Student: The surface this antibody Fv covers is mostly helical, with some loop, and mixes charged, polar and hydrophobic side chains. It belongs to 40S ribosomal protein S19 from Euryarchaeota.

Target: MQKRQIDIVKNHILRRFLNKTMIGMNYVNRQNIHVKKIGGDIVQKAIDELIKDGFLETHHKDCISINPRMLKSIGEHLEKS

Starting binder: VH: QVQLQESGPGLVKPSETLSLTCTVSGFSVSDYDWHWVRQAPGKGLEWLGVIEDDGDTNYNTPFTSRLTISVDTSKNQFSLKLSSVTAADTAVYYCARYVAGALDHWGQGTLVTVSS VL: EIVLTQSPDFQSVTPKEKVTITCRASQSVSYSLHWYQQKPDQSPKLLIKFISFLASGIPSRFSGSGSGTDFTLTINSLEAEDAATYYCQQQYSLPKTFGQGTKLEIK

This is the structural model for those sequences.
Amino acid sequence: MQKRQIDIVKNHILRRFLNKTMIGMNYVNRQNIHVKKIGGDIVQKAIDELIKDGFLETHHKDCISINPRMLKSIGEHLEKS
Amino acid sequence: QVQLQESGPGLVKPSETLSLTCTVSGFSVSDYDWHWVRQAPGKGLEWLGVIEDDGDTNYNTPFTSRLTISVDTSKNQFSLKLSSVTAADTAVYYCARYVAGALDHWGQGTLVTVSS
Amino acid sequence: EIVLTQSPDFQSVTPKEKVTITCRASQSVSYSLHWYQQKPDQSPKLLIKFISFLASGIPSRFSGSGSGTDFTLTINSLEAEDAATYYCQQQYSLPKTFGQGTKLEIK
């Protein structure tokens, strides 16, 4: 099965957030998130899916971070990818 | 399976440049962050620097003027150059992959001795 | 730069005993505290990430706990193959730093 482009972008965002410690109260505005060679609309859709998956949590209106309760699940997800 | 293998000369003369290569198999070198860590004989681990998947680098403060980390995507390799070495640079040098917040794969390490 | 201080530097231990190793950070590292195991003449191996999450293939006798600045690695029932040097590592801020290491030897 081929992975969707959005699934690749989602994994990239998760790895970046883990590597930059964007976890819990260390959040970032979602509009500041850019992925090289990926359109902004695809990035924002990937963020929406990550929130729906429970991997990201929201803060205030437009800020996001990794949900600390999901750290184990995120690690398992990325190991399979 | 991800495998990392360091290679390069085991002996380097003082004032010269230490040059090492990490060959990556199992994954594309352009998809991850790659780190170098060293360990002087009988001592602890010292982080040297990283090259991120977008080519950006960050070096530990004592090495900012001497260290270069680079990627060769055609060979699926990344490398370290450390200029102006002294005996204090004698160490085992490790390459490592950084994914999911941690250094999850390490090479075997290669000893580099700086001696006349 | 964030300094990680481990205790003890060295511990001689008997198999089946519970072993506790501590790591204290000079400032908060949030969740970004990891543990590595290095057996003699081997590369380091990831043991625990994000304080308490065991890496793949790591036995359940290993556990991690703590928060902010004070962290603990526990080996609940020591086995002979656990003789190694253990390092904590923070990746909250650059430069990435390691603790000085804790060496466990078997009595």

Tutor: All the structures and outcomes we discuss are computed, not measured. HC and LC mark the binder's heavy and light chains, each numbered sequentially. Residues without a chain label are the target's.

Student: The first trial is LC S32I. The serine hydrogen-bonds to Thr21 and rests against it. Is the binder stronger, weaker or unchanged?

Tutor: Predicted to be much weaker, so the start remains the current lead. No reliable bound structure emerges. Isoleucine lacks the hydroxyl and may be too bulky beside Thr21.

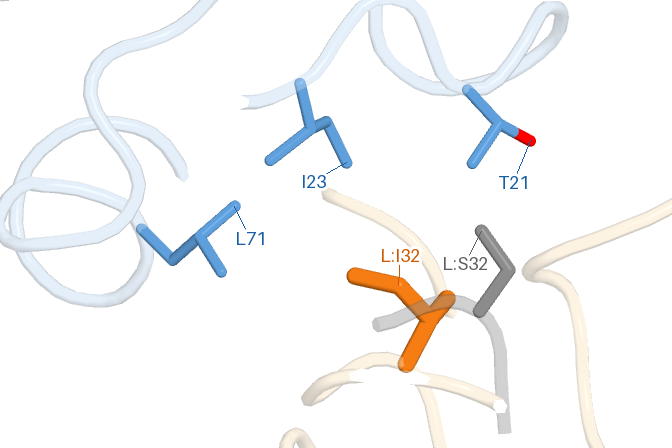
LC S32I near Thr21, Ile23 and Leu71, with the old side chain gray, the new one orange and target residues blue. These views use one predicted model apiece and draw its polar contacts as dashes; a bond that most other predictions lack is treated as absent in the text.

Student: HC Gly101 grazes Leu18, LC Tyr31 lies against Ile23 and Pro68, and LC Ser32 bonds to Thr21. How does HC G101F with LC Y31V/S32L affect the favorability of binding?

Tutor: It drops sharply in the prediction, and the binder's placement is uncertain. Crowding or lost aromatic packing could be responsible, but no substitution can be singled out.

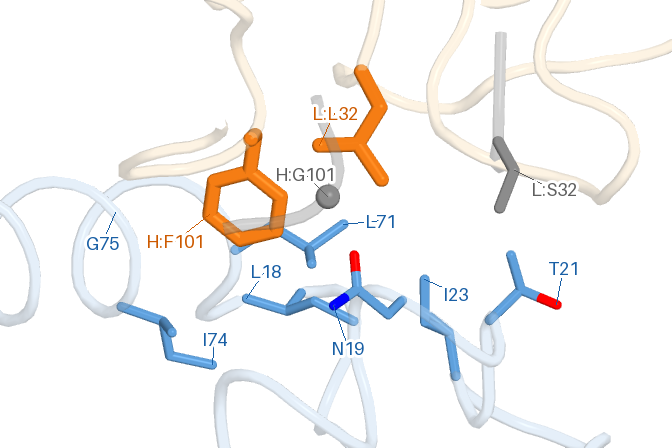
HC G101F and LC S32L, with Leu18, Asn19, Thr21 and Leu71 among the target residues shown.

Student: Would HC D53G/D54E with LC F53W be a step backward? HC Asp53 hydrogen-bonds to His12, HC Asp54 brushes Lys36, and LC Phe53 leans on Lys72.

Tutor: More like standing still, by the prediction, and the current lead stays. Neither new HC residue holds a steady contact, and the tryptophan meets Gly75. The binder shifts: HC Ala100's backbone gains a hydrogen bond to Asn19, while LC Gln91 loses its bond to Leu18's backbone. These changes may offset each other.

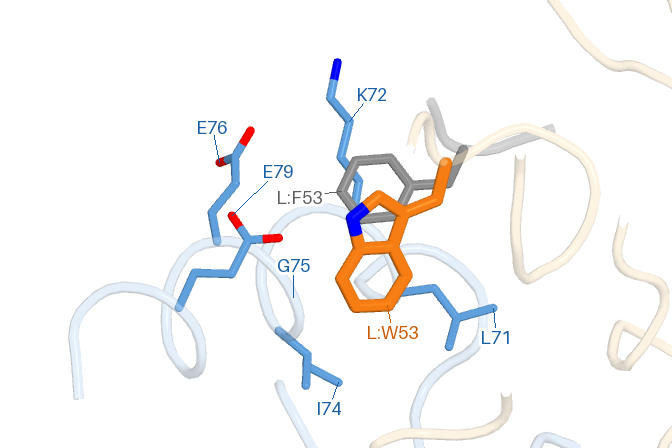
LC F53W near Leu71, Lys72, Gly75 and Glu79.

Student: Is HC Y98K with LC Y31N/F50Y likely to hurt? HC Tyr98 contacts Asn19, LC Tyr31 covers Ile23 and Pro68, and LC Phe50 nestles against Leu18, Ile23 and Leu71.

Tutor: Yes, it is predicted to hurt badly, leaving no dependable pose. Added polarity facing hydrophobic residues is a plausible cause, though the lysine could also contribute.

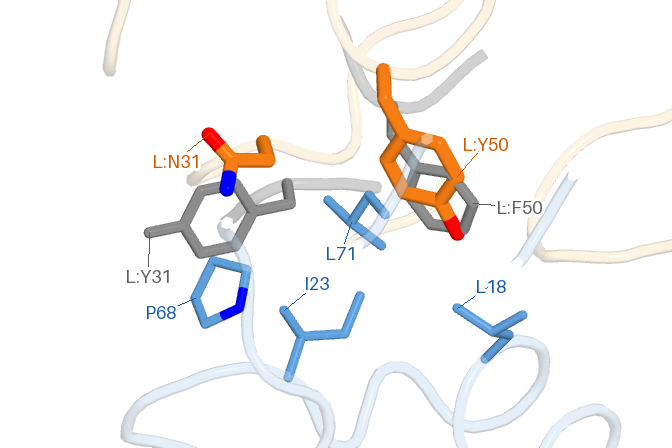
LC Y31N/F50Y with Leu18, Ile23, Pro68 and Leu71.

Student: Would HC Y98V, replacing the CDR-H3 tyrosine that lies against Asn19, mature affinity?

Tutor: Yes, predicted affinity rises greatly, and this becomes the current lead. Valine only skims Asn19, while LC Gln91 now packs against that residue. Perhaps tyrosine is too large to let its neighbors settle.

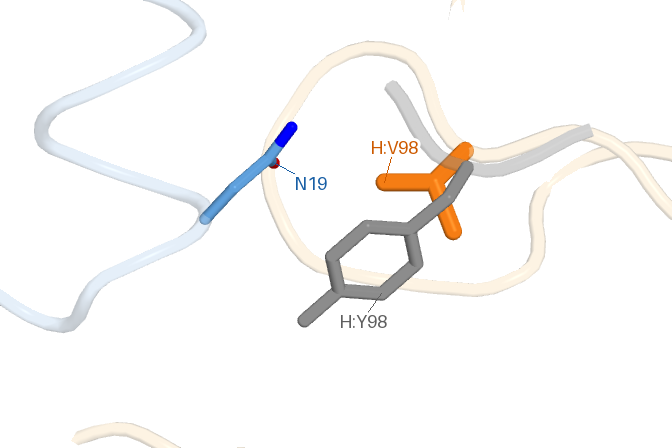
HC Y98V beside Asn19.

Student: HC Ala100 lightly touches Leu18, Asn19 and Leu78. Where does HC A100L belong: stronger, weaker or no change?

Tutor: Far weaker, as modelled. Leucine reaches Gly75, Leu78 and Glu79, while LC Gln91 trades its Asn19 packing for a backbone hydrogen bond to Thr21. Despite its new contacts, the larger side chain probably disturbs the fit nearby.

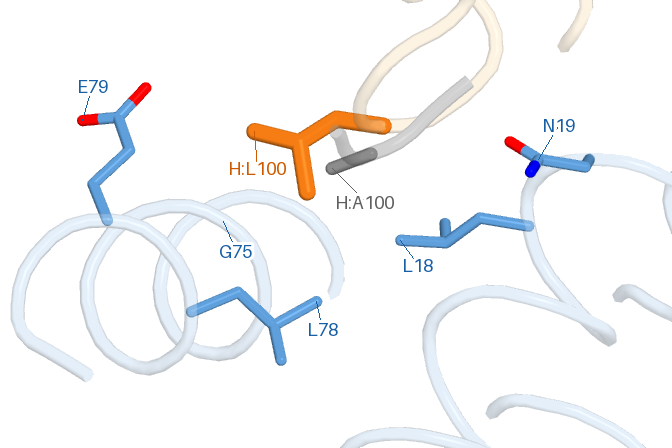
HC A100L with Leu18, Asn19, Gly75, Leu78 and Glu79.

Student: HC Asp33 hydrogen-bonds to Asn19, LC Phe53 rests on Leu71 and Lys72, and LC Gln91 bonds to the backbone at Leu18 and Asn19. What does HC D33N with LC F53T/Q91E do to the favorability of binding?

Tutor: Computed favorability falls steeply, with no trustworthy pose. A negative charge near backbone carbonyls might be costly, but the glutamate's effect is not isolated.

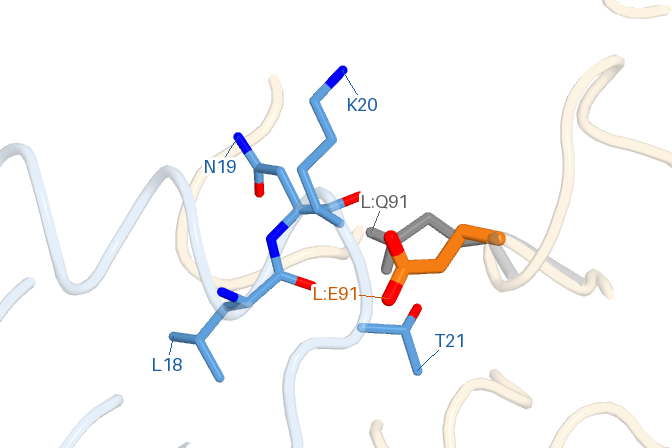
LC Q91E laid onto the earlier design's pose, near Leu18, Asn19, Lys20 and Thr21.

Student: Is LC Y31L a step backward? In the current lead, this CDR-L1 tyrosine spans Ile23, Pro68 and Leu71.

Tutor: Yes, predicted binding worsens. Leucine hardly reaches those residues, and LC Gln91 loses its bond to Leu18's backbone. The patch seems to need the breadth of a ring as well as hydrophobicity.

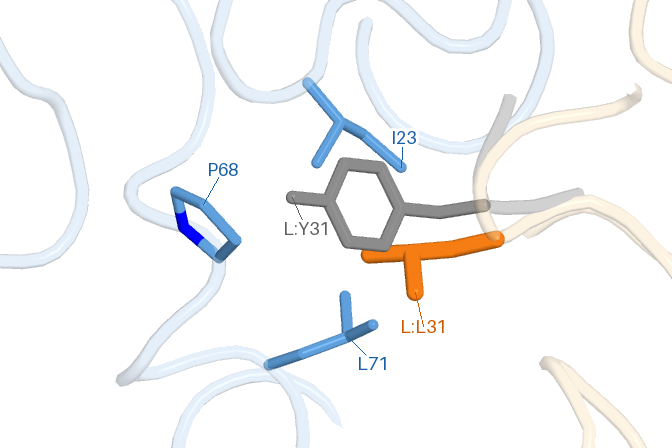
LC Y31L facing Ile23, Pro68 and Leu71.

Student: Is HC D53T likely to harm the interaction, given the aspartate's hydrogen bond to His12?

Tutor: No, binding is expected to stay about the same, and the current lead is kept. Threonine just brushes His12 and Arg16, which suggests that the bond contributes little.

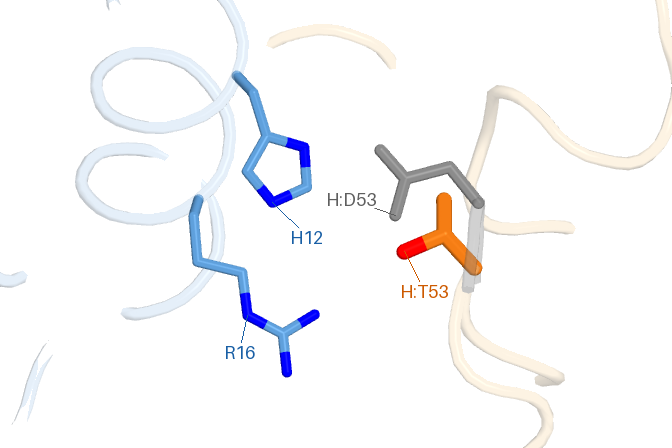
HC D53T near His12 and Arg16.

Student: HC Gly101 now hydrogen-bonds to Asn19 through its backbone. Would HC G101Y count as affinity-maturing?

Tutor: No, it severely erodes predicted affinity. Tyrosine presses against Leu18 and HC Val99 meets Glu79, but LC Gln91 stops packing against Asn19. The loop may depend on glycine's small size or backbone freedom.

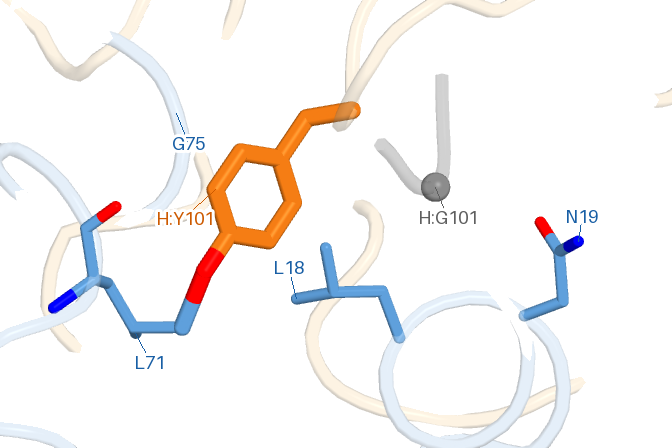
HC G101Y with Leu18, Asn19, Leu71 and Gly75.

Student: LC F50H replaces the CDR-L2 ring that sits against Leu18, Ile23 and Leu71. Stronger, weaker or unchanged?

Tutor: Weaker, the prediction says. Histidine keeps only Leu71, and packing is also lost between LC Ser32 and Thr21 and between LC Gln91 and Asn19. A smaller, more polar ring probably suits this hydrophobic cluster less well.

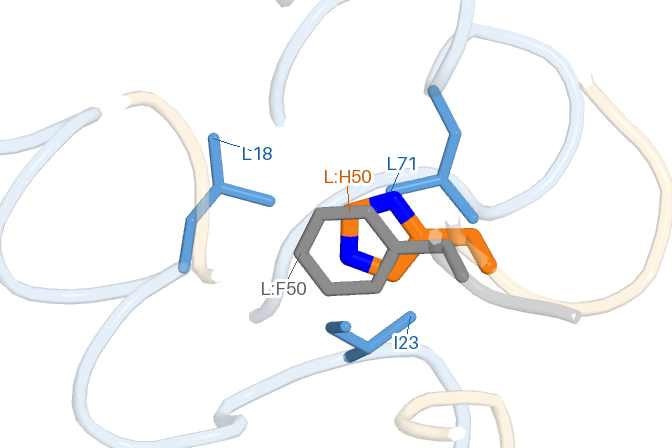
LC F50H facing Leu18, Ile23 and Leu71.

Student: How does the favorability of binding respond to LC F53I, where phenylalanine contacts Leu71 and Lys72?

Tutor: It goes up in the prediction, so the substitution joins HC Y98V in the current lead. Isoleucine keeps the same partners. HC Asp53 loses its His12 bond, and LC Gln91 loses its Leu18 bond and Asn19 packing, so the contacts do not explain the gain.

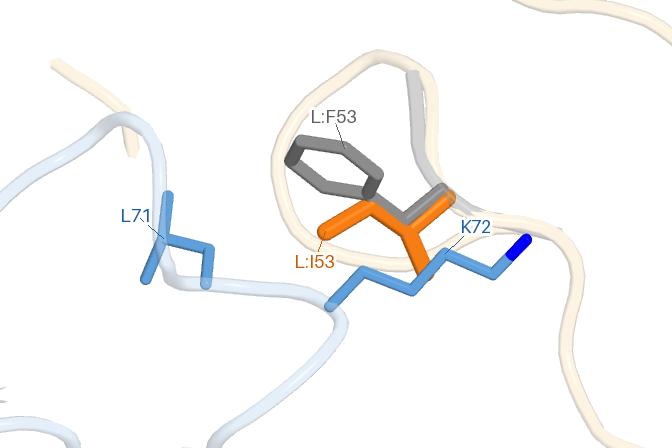
LC F53I beside Leu71 and Lys72.

Student: HC Val99 has only glancing contact with Arg15 and Asn19. Would HC V99D set the binder back?

Tutor: No, modelled binding stands about still, and the current lead is unchanged. Aspartate forms a salt bridge with Arg15, but HC Tyr32 stops packing against that arginine, possibly cancelling the benefit.

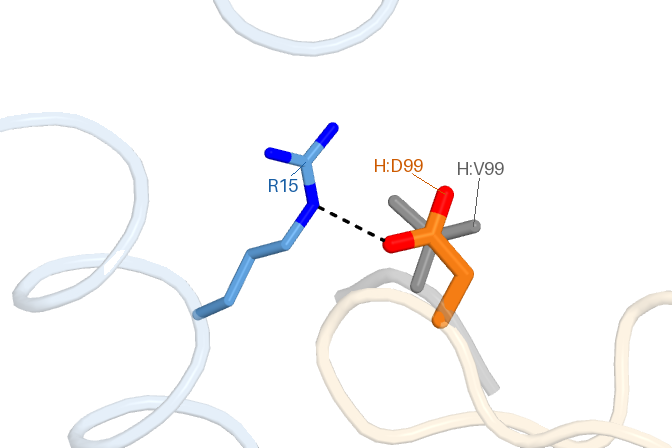
HC V99D beside Arg15.

Student: LC Gln91 now only grazes Asn19 and Thr21. Is LC Q91S likely to hurt?

Tutor: Yes, the predicted loss is large. Serine faintly touches Leu18, Thr21 and Ile23, and HC Asp53 regains its bond to His12. Nothing in these contacts accounts for such a drop.

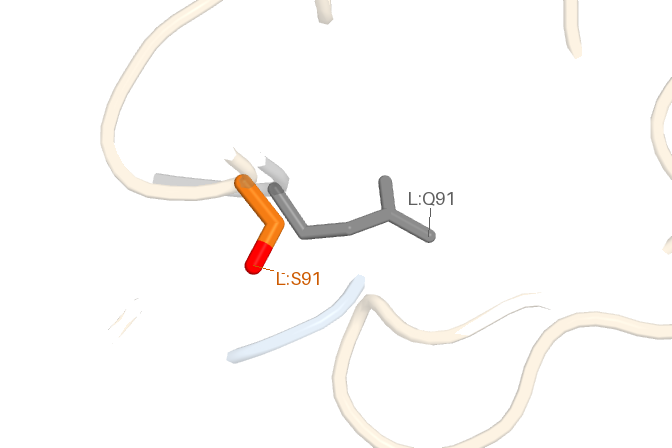
LC Q91S, with the old binder laid onto the new pose and no target residue close enough to draw.

Student: Does HC D31Q mature affinity? The aspartate sits at the fringe of Arg15.

Tutor: No, computed affinity stays roughly flat, and the substitution is not kept. Glutamine touches Arg15 just as lightly, so this position appears peripheral.

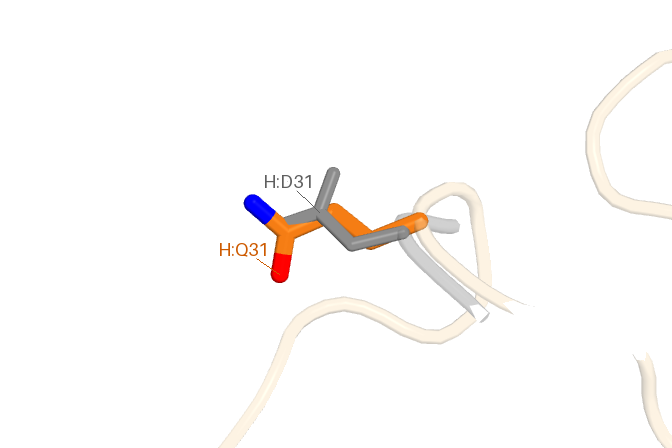
HC D31Q, with no target residue near enough to show.

Student: HC Val98 skims Asn19, HC Val99 skims Arg15 and Asn19, and LC Gln91 brushes Asn19 and Thr21. Is HC V98H/V99D with LC Q91L stronger, weaker or no different?

Tutor: Predicted to be stronger, and all three enter the current lead. HC His98 packs against Asn19 and hydrogen-bonds to it through side chain and backbone, and HC Ala100's backbone bonds to it too. HC Asp99 forms a salt bridge with Arg15, while LC Leu91 stays in light contact with Asn19 and Thr21. HC Tyr32 loses its Arg15 packing, and LC Ser32 its Thr21 bond. Histidine may offer Asn19 a polar partner with less bulk than tyrosine, but the credit belongs to the combination.

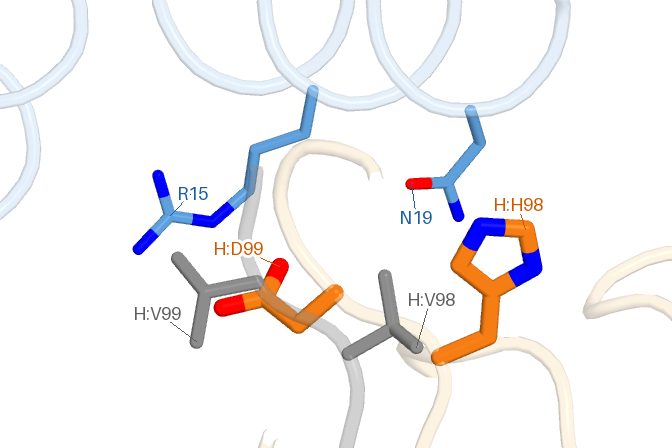
HC V98H/V99D with Arg15 and Asn19.

Student: HC Gly101's backbone bonds to Asn19, LC Tyr31 covers Ile23, Pro68 and Leu71, and LC Tyr92 rests on Thr21. How does HC G101N with LC Y31R/Y92R change the favorability of binding?

Tutor: It is computed to fall a long way. HC Asn101 hydrogen-bonds to Leu18, Asn19 and Thr21, and LC Arg92 still meets Thr21. However, LC Arg31 retains only Leu71, HC His98 loses its backbone bond to Asn19, and LC Ser32 loses its Thr21 packing. The new bonds may not repay the lost packing and added charge, though the substitutions cannot be judged separately.

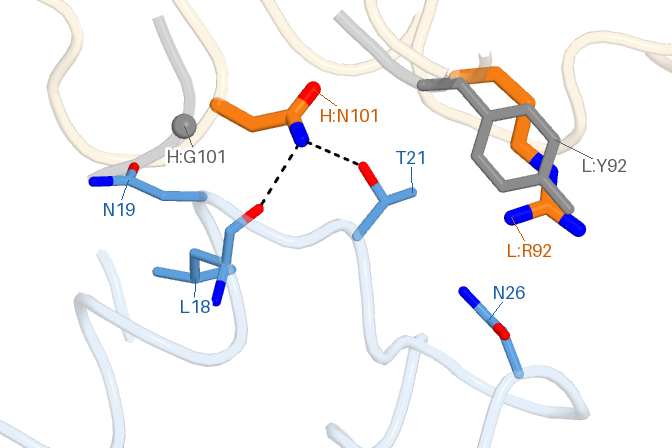
HC G101N and LC Y92R with Leu18, Asn19, Thr21 and Asn26.

Student: Would LC F50K be a step backward? The phenylalanine still sits against Leu18, Ile23 and Leu71.

Tutor: Yes, expected binding worsens. Lysine reaches Leu18 and Leu71 but misses Ile23. HC Asp53 gains packing against Arg16, while HC His98 loses a hydrogen bond to Asn19. As with LC F50H, a polar group seems ill suited to this cluster.

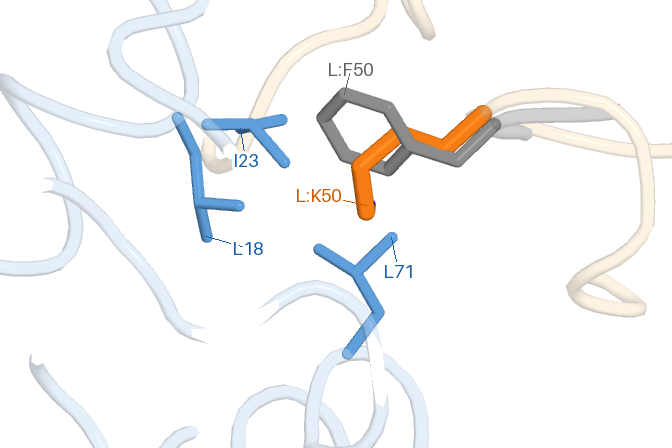
LC F50K facing Leu18, Ile23 and Leu71.

Student: Which design comes out best overall?

Tutor: The one carrying HC Y98H/V99D and LC F53I/Q91L relative to the start. It is predicted to bind far better than the start, with a confidently modelled interface.

Its sequence: VH: QVQLQESGPGLVKPSETLSLTCTVSGFSVSDYDWHWVRQAPGKGLEWLGVIEDDGDTNYNTPFTSRLTISVDTSKNQFSLKLSSVTAADTAVYYCARHDAGALDHWGQGTLVTVSS VL: EIVLTQSPDFQSVTPKEKVTITCRASQSVSYSLHWYQQKPDQSPKLLIKFISILASGIPSRFSGSGSGTDFTLTINSLEAEDAATYYCQQLYSLPKTFGQGTKLEIK

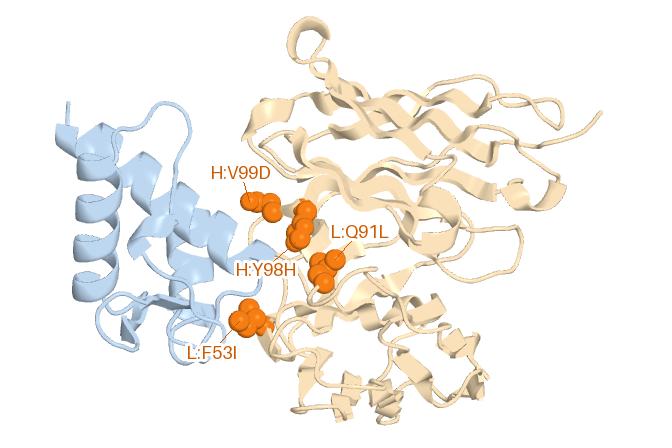
The whole final complex, with the target pale blue, the binder pale orange and side chains that differ from the start as orange spheres.

Student: What does this target want from a binder?

Tutor: The predictions favor hydrogen bonds around Asn19, from HC Asp33, HC His98 and the backbones of HC Ala100 and HC Gly101. At HC position 98, valine is favored over tyrosine, while histidine's support comes only from a combination. Acidic side chains meet the nearby basic residues: HC Asp33 and HC Asp53 pair with Arg16, HC Glu52 with Lys20, and HC Asp99 with Arg15, although that last bridge brings no clear gain alone.

On the hydrophobic patch, they favor aromatic rings, with LC Tyr31 over Ile23, Pro68 and Leu71, and LC Phe50 against Leu18, Ile23 and Leu71. Aliphatic LC Ile53 suits Leu71 and Lys72, while small LC Ser32 joins LC Tyr92 at Thr21.

They disfavor bulk at HC positions 100 and 101 or LC position 32, loss of the ring at LC position 31, polar replacements for LC Phe50, and serine at LC position 91. A larger side chain can add contacts here and still weaken predicted binding.